The target is thymidine kinase from Vaccinia virus.

Target sequence: MNGGHIQLIIGPMFSGKSTELIRRVRRYQIAQYKCVTIKYSNDNRYGTGLWTHDKNNFEALEATKLCDVLESITDFSVIGIDEGQFFPDIVEFCERMANEGKIVIVAALDGTFQRKPFNNILNLIPLSEMVVKLTAVCMKCFKEASFSKRLGEETEIEIIGGNDMYQSVCRKCYVGS

Starting minibinder sequence: SKELLRRVNPEFLRRLRKHVRAPQSEKLRIRNETLAFIARMMRENPYDAVMQRLLAQHREQIEWPYERSQ

Backbone model:
């Protein structure tokens, strides 16, 4: 009836989820859909999201909560959400937007570096018409890697609010450490 | 080749560690040098699909902090 749906792109760190998100949104934009992207920001000074420059020629917003951008995106037909695992209202928002006839595309980590569910993102799976789990190249054996493994705790890298010393690894290399 | 892959990963990780540990005034220079290394390896190995995927993955990793600052 209303034509809305949810597409979910999950996978380990550095598996190309953001690139795939942008690729899909660009294809809708070329097809003349009005597209917006939303990225998580821990800067909540703006309350209603912050319009930003996007080198991919999309309208772009940064927000801490998705409910804060509802009014700003009323006229958009396609919504791309990056880092979806950080939005506490991601599940409610995507379901509402899809029921309103919008196309919602989410890129998110499905699991923590401990291979636990990342917040509520897995609750999107039963609500989504399309789900893909991307893989990376295993940093140890170069086969398909589905997991994020954190390099050493205090001697190699700290999380800088966003530590960038993770490795993508396959099951064998995750367990065999 | 697999031997080249085993050499490229440690070199990238060395550069990534250098970037993380560097003073803020040096981080952009080290990022740009790392991107140049990645680009060169991509040009030198155009038909190695695993190398191309690995290098794209490395590029995503070094770019990640700068994407958040924009």
């Amino acid at each position: 009836m209303n034509g809305g749906h949810i597409q979910l792109i999950i996978g380990p760190m550095f598996s190309g989820k953001s690139t795939e998100l942008i690729r899909r949104v660009r294809r809708y934009q070329i097809a003349q859909y009005k597209c917006v992207t939303i990225k998580y920001s821990n800067d909540n000074r703006y309350g209603t999201g912050l319009w930003t420059h996007d080198k991919n020629n999309f309208e772009a917003l940064e927000a801490t909560k998705l409910c804060d951008v509802l009014e700003s995106i009323t006229d958009f037909s396609v919504i791309g959400i990056d880092e979806g695992q950080f939005f506490p209202d991601i599940v409610e928002f995507c379901e509402r937007m899809a029921n309103e006839g919008k196309i919602v595309i989410v890129a998110a980590l499905d699991g923590t570096f401990q291979r636990k569910p990342f917040n509520n993102i897995l609750n999107l799976i039963p609500l989504s018409e399309m789900v893909v789990k991307l893989t990376a190249v295993c940093m140890k054996c170069f086969k398909e890697a589905s997991f994020s493994k954190r390099l050493g705790e205090e001697t190699e890298i700290e999380i800088i609010g966003g530590n960038d010393m993770y490795q993508s690894v396959c099951r064998k290399c995750y367990v065999g450490s | 080749s697999k031997e080249l892959l085993r050499r490229v990963n440690p070199e990238f990780l060395r550069r990534l560690r250098k970037h993380v540990r560097a003073p803020q005034s040096e981080k952009l220079r080290i990022r740009n040098e790392t991107l140049a290394f990645i680009a060169r390896m991509m040009r030198e190995n155009p038909y190695d699909a695993v190398m191309q995927r690995l290098l794209a993955q490395h590029r995503e990793q070094i770019e990640w902090p700068y994407e958040r600052s924009q």

All structures and outcomes here were predicted by computer, and none was measured in an experiment.

Trial 1 made K2->R/H19->F in helix 1 of the starting binder. K2 only grazed target C141 and F142, and H19 had no steady partner. The pair was predicted to be probably unfavorable for binding. R2 grazed only C141, F19 found no partner, and the binder shifted, losing the hydrogen bond from its N9 to the backbone of target M139. The starting design remained the current lead.

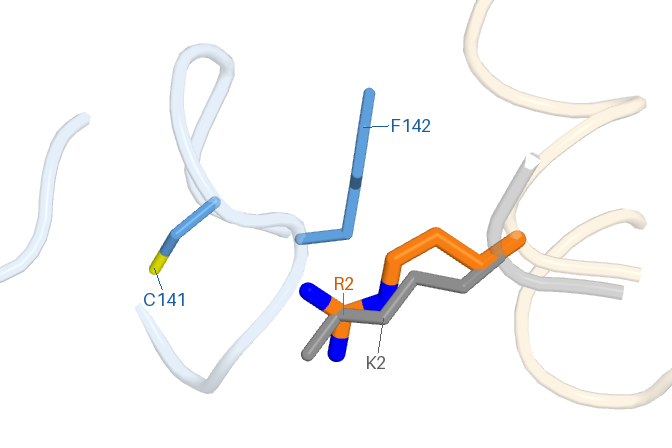
K2->R beside target C141 and F142, with the old side chain in gray, the new one in orange and target residues in blue. These views use one predicted model apiece and draw its polar contacts as dashes; the description keeps to bonds found in a majority of the models.

Trial 2 made H19->F alone, at that same unengaged position. The predicted consequence for complex formation was probably a loss. F19 again made no lasting contact, yet the binder moved, parting its R6 from target F142 and its H58 from target M139. This mutation may therefore explain trial 1 as well, apparently through an indirect effect.

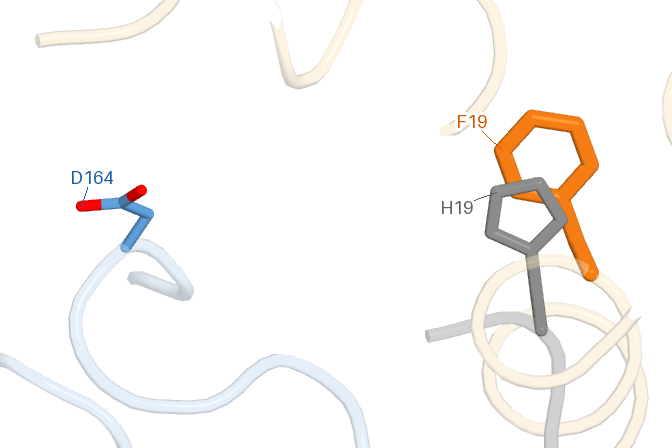
H19->F, shown with target D164.

Trial 3 made V50->L/Q57->N in helix 3. V50 brushed target V137 and F142, while Q57 lay against target F14 and hydrogen-bonded to S168 and the V137 backbone. The modelled interaction was essentially unaffected. In a shifted pose, L50 rested on V137, and N57 lost S168 but bonded to the backbones of F14 and V137. The shorter amide seemed able to do much of glutamine's job, though L50 may have compensated.

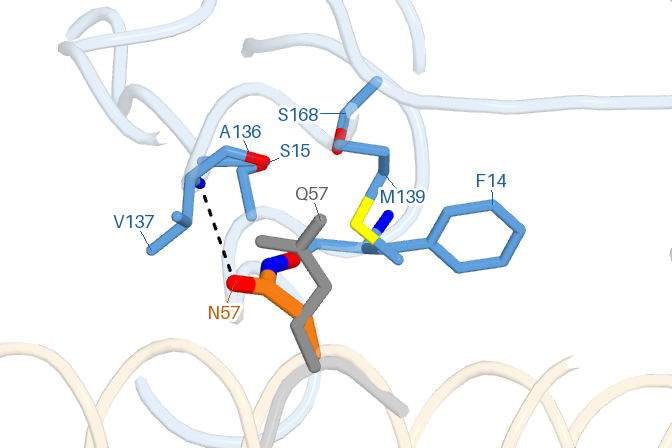
Q57->N among target F14, V137 and S168.

Trial 4 made Q70->D at the binder's C-terminus, which had no stable contact. The mutation was predicted to be neutral for binding. D70 reached target F86 and the pose changed, with binder R21 gaining a salt bridge to target E158 and binder L16 leaving target M165. These changes may have cancelled out.

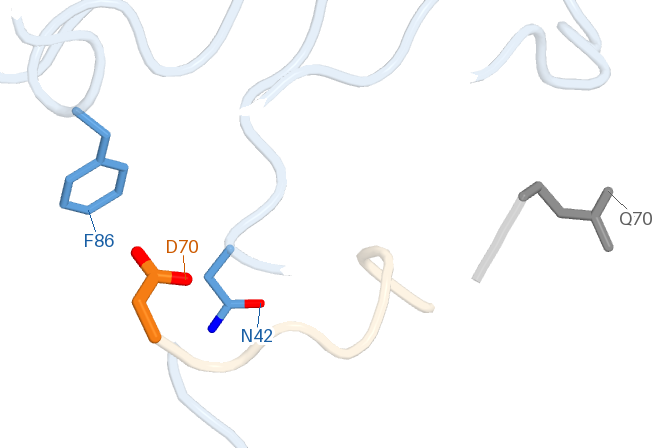
Q70->D near target N42 and F86, with the old binder overlaid on the new pose.

Trial 5 made E3->A/Q61->I. E3, in helix 1, had no regular partner, while Q61, in helix 3, touched target F14 and hydrogen-bonded to the Y166 backbone. The pair made no real difference to predicted complex formation. I61 lost that bond but packed against target F14 and M139, and in the shifted pose binder F12 also met M139. Added nonpolar contact may have offset the lost polar bonding.

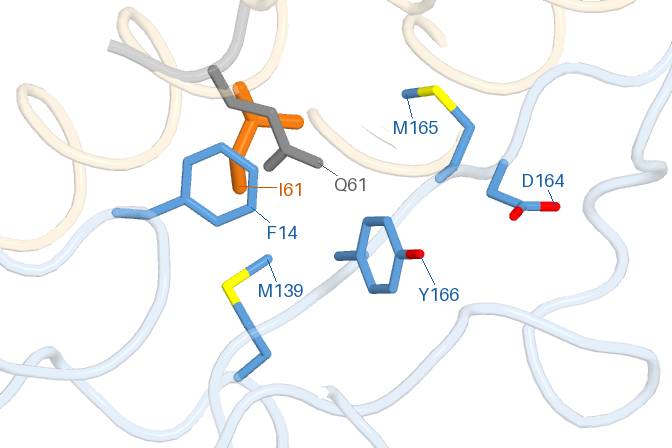
Q61->I with target F14, M139 and Y166.

Trial 6 made L54->Y in helix 3, where the leucine rested on target V137. The predicted interaction suffered severely. The variant could not be placed on the target with confidence, so no new contacts could be read. A plausible explanation is that this nonpolar site lacked room for a long, hydroxyl-tipped ring.

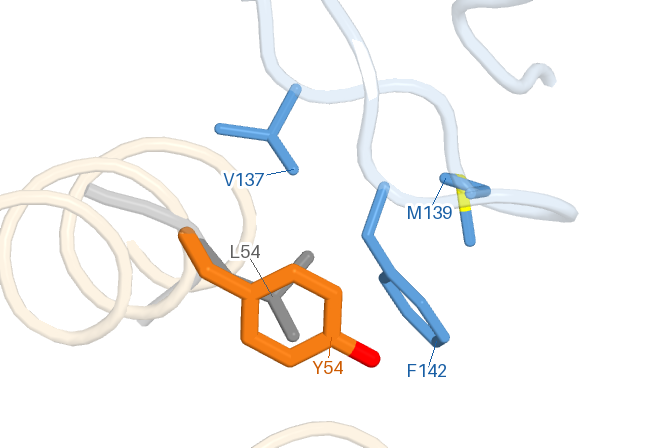
L54->Y with target V137, M139 and F142.

Trial 7 made K2->E/L4->A at the start of helix 1. K2 skimmed target C141 and F142, and L4 had no steady contact. The pair was predicted to be strongly favorable for binding. Neither new residue engaged the target, so contacts did not explain the result. Glutamate generally suits a helix N-terminus and alanine favors helices, so the binder's own fold may have benefited, but neither mutation was tested alone. This variant became the current lead.

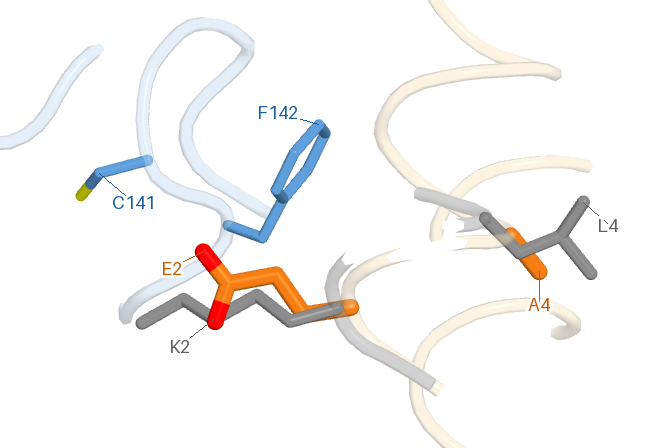
K2->E/L4->A, shown with target C141 and F142.

Trial 8 made V20->Y/E60->W. V20, in helix 1, lightly touched target I160 and G161, while E60, in helix 3, lay on target F14 and hydrogen-bonded to the G16 backbone. The computed result for complex formation was a large loss. Y20 met target M165, and W60 left its old partners for target S18. The binder shifted, breaking the bonds from its Q57 and Q61 to target S168 and Y166. Either large ring, or both, may have pushed helix 3 out of place.

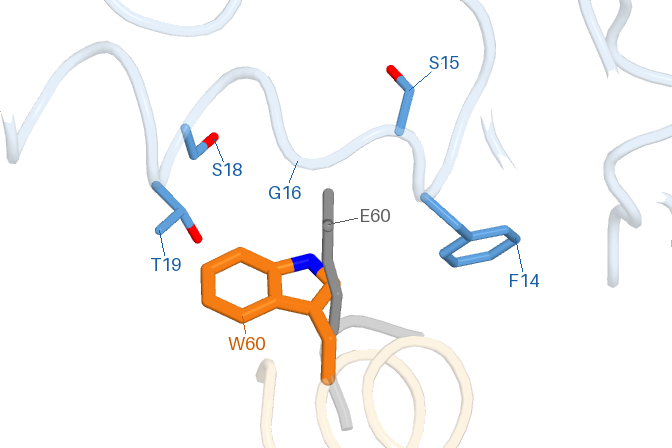
E60->W beside target F14, G16 and S18.

Trial 9 made Q61->W, replacing the glutamine that touched target F14 and bonded to the Y166 backbone. The interaction was predicted to suffer. W61 spread across target F14, M139, M165 and Y166 but lost the hydrogen bond. Isoleucine had also lost it in trial 5 without a net penalty, so the bulk or shape of tryptophan was the likelier problem.

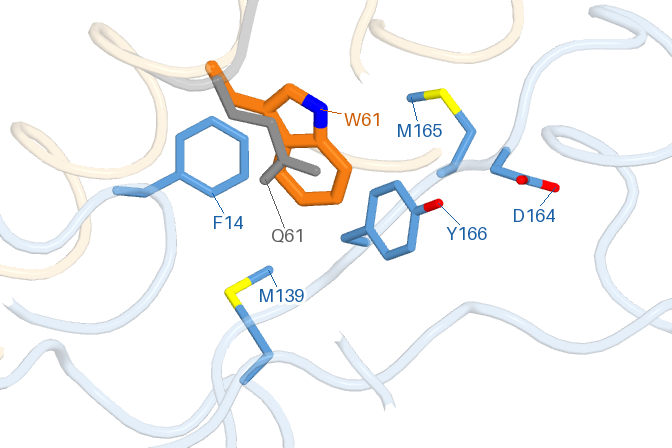
Q61->W among target F14, M139, M165 and Y166.

Trial 10 made Q57->F. In the current lead, Q57 nestled against target F14 and V137 and hydrogen-bonded to S168 and the V137 backbone. The mutation was predicted to be strongly unfavorable for binding. No reliable pose emerged. Unlike the asparagine of trial 3, phenylalanine is bulky and its side chain cannot form such bonds, which probably made it a poor match here.

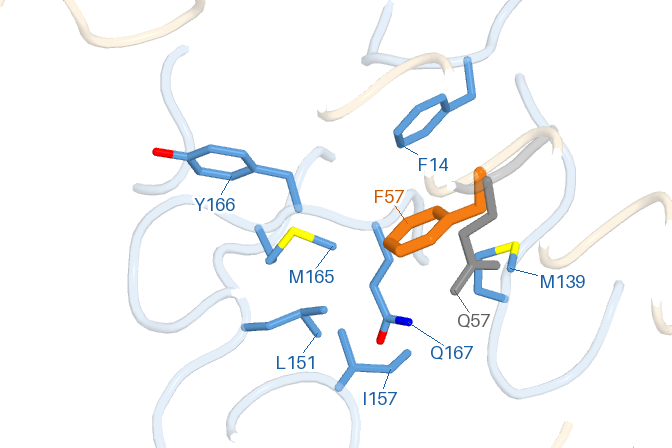
Q57->F with target F14, M139, M165 and Y166, the old binder superimposed on the new pose.

Trial 11 made R7->A/P65->Q, in helices 1 and 3 respectively. Neither old residue held a contact with the target. The predicted consequence for complex formation was a gain. A7 stayed unengaged, while Q65 hydrogen-bonded to the backbone of target D164. Binder W64 and R17 picked up target Y166 and M165, although binder R68 lost its salt bridge to target E83. Removing proline may have regularized the end of helix 3, but the two mutations were not separated. Both were carried into the current lead.

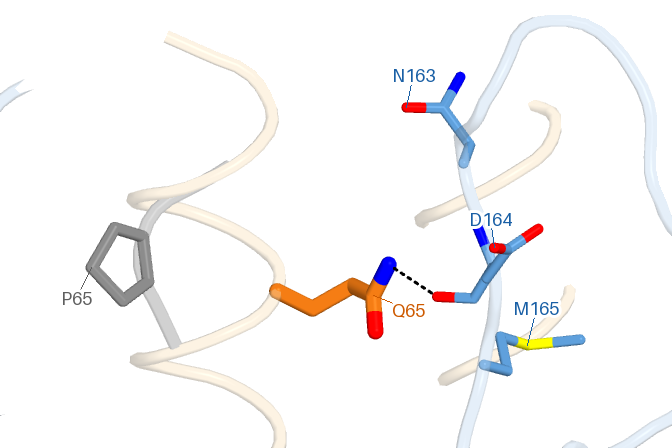
P65->Q near target N163, D164 and M165, with the old binder overlaid on the new pose.

Trial 12 made R6->V in helix 1, where the arginine leaned on target F142. The modelled interaction was largely unaffected. The shorter V6 hardly reached F142, binder L13 gained target I157, and binder Q65 lost its bond to target D164. Close packing at position 6 thus appeared dispensable.

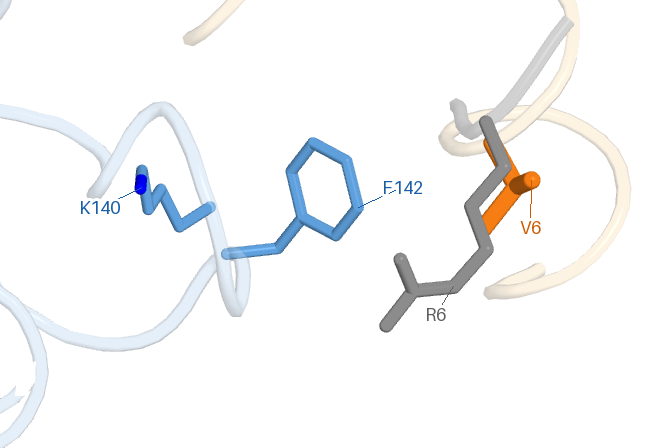
R6->V beside target K140 and F142.

Trial 13 made Q65->E/R68->N at the end of helix 3. Q65 bonded to the target D164 backbone, and R68 brushed target G162, D164 and Y166. The pair was predicted to be neutral for binding. E65 only grazed target D164 and M165, N68 had no steady partner, and binder R17 gained a salt bridge to target E156. This suggested that the gain in trial 11 did not rest mainly on the Q65 hydrogen bond.

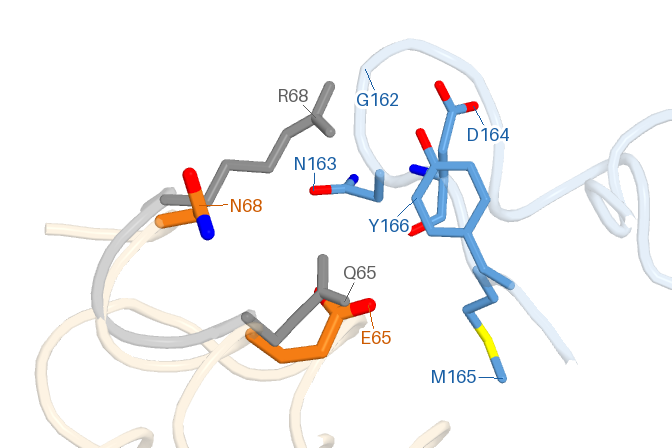
Q65->E/R68->N along target residues G162 to Y166.

Trial 14 made P10->D in helix 1, where the proline had no stable target contact. For complex formation, the computed outcome was a gain. D10 made no contact either, but binder E2 settled on target F142 and binder R6 bonded to the target K140 backbone, while binder N9 and H58 stopped packing against target M139. Replacing a proline within the helix may have let its first turns sit differently. The mutation joined the current lead.

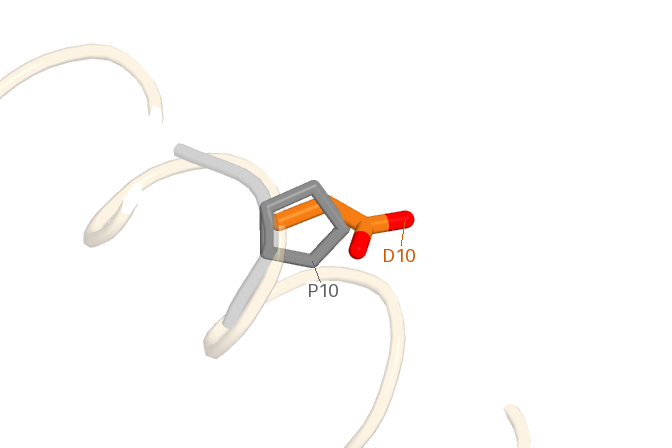
P10->D, with no target residue near enough to be drawn.

Trial 15 made E60->I, replacing the glutamate that lay on target F14 and bonded to the G16 backbone. The predicted interaction was about the same. I60 kept the F14 contact without the hydrogen bond, and binder V20 met target G161. Covering F14 may matter more here than the bond, which would also fit trial 8, where tryptophan had left F14.

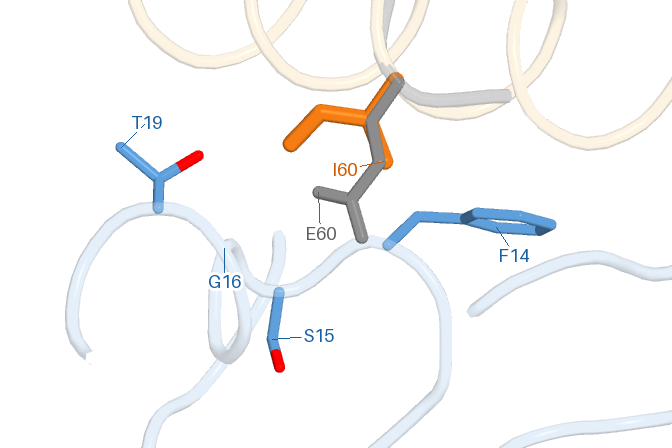
E60->I beside target F14, S15 and G16.

Trial 16 made R31->Y in helix 2, at a position with no lasting target contact. The mutation was computed to be neutral for binding. Y31 also stayed off the target, probably the reason it mattered little. Elsewhere, binder W64 gained target I160 and G161, while binder Q65 lost its bond to target D164.

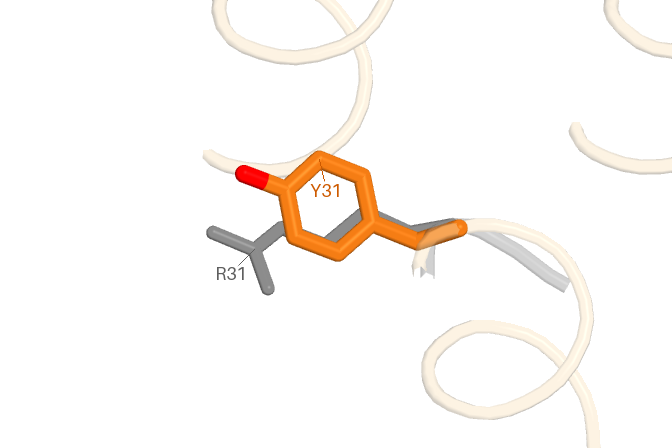
R31->Y, with no target residue within drawing range.

Trial 17 made Q57->F/E60->M in helix 3. Both old residues touched target F14, with Q57 hydrogen-bonding to target V137 and S168, and E60 to target G16. The predicted interaction suffered greatly. F57 lay against target F14, A136, M139 and S168, and M60 against F14 and G16, but the hydrogen bonds at both positions were gone. Q57->F was the likely cause, since it had been very damaging alone and position 60 had tolerated a nonpolar residue.

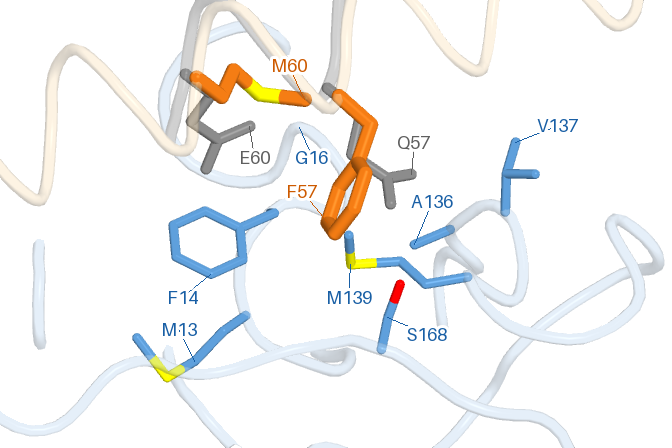
Q57->F/E60->M among target F14, G16, V137, M139 and S168.

The best design overall was that of trial 14, carrying K2->E/L4->A/R7->A/P10->D/P65->Q. It was predicted to bind far better than the start, with a confidently modelled interface.

Final sequence: SEEALRAVNDEFLRRLRKHVRAPQSEKLRIRNETLAFIARMMRENPYDAVMQRLLAQHREQIEWQYERSQ

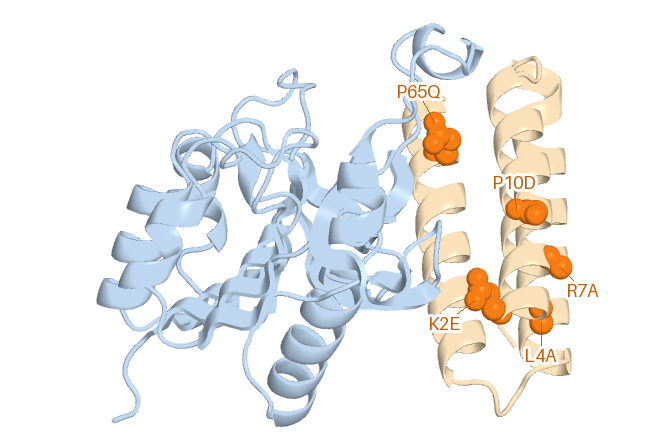
The whole final complex, with the target in pale blue, the binder in pale orange and side chains that differ from the start as orange spheres.

The predictions favored a binder that combined nonpolar packing with hydrogen bonds to the target's backbone. On helix 1, L5 and its neighbors covered target F142, F12 and L13 covered M139, and L16, R17 and V20 covered M165, while binder N9 bonded to the M139 backbone. On helix 3, R53 paired with target E144, L54 sat on V137 and F142, and binder Q57, E60, Q61 and W64 surrounded target F14. Many of these positions were never mutated, so their roles were inferred from the structure alone.

Among the binder positions tested, the predictions favored an amide at 57 and leucine over tyrosine at 54. Positions 60 and 61 accepted a medium-sized side chain, polar or aliphatic, that stayed on target F14. The main thing to avoid was a new aromatic ring at 54, 57 or 61, and possibly at 19, 20 or 60, even when it added contacts. The predicted gains came from positions with little or no initial target contact, in variants that replaced helical prolines or made the start of helix 1 less positively charged while leaving the central interface residues intact.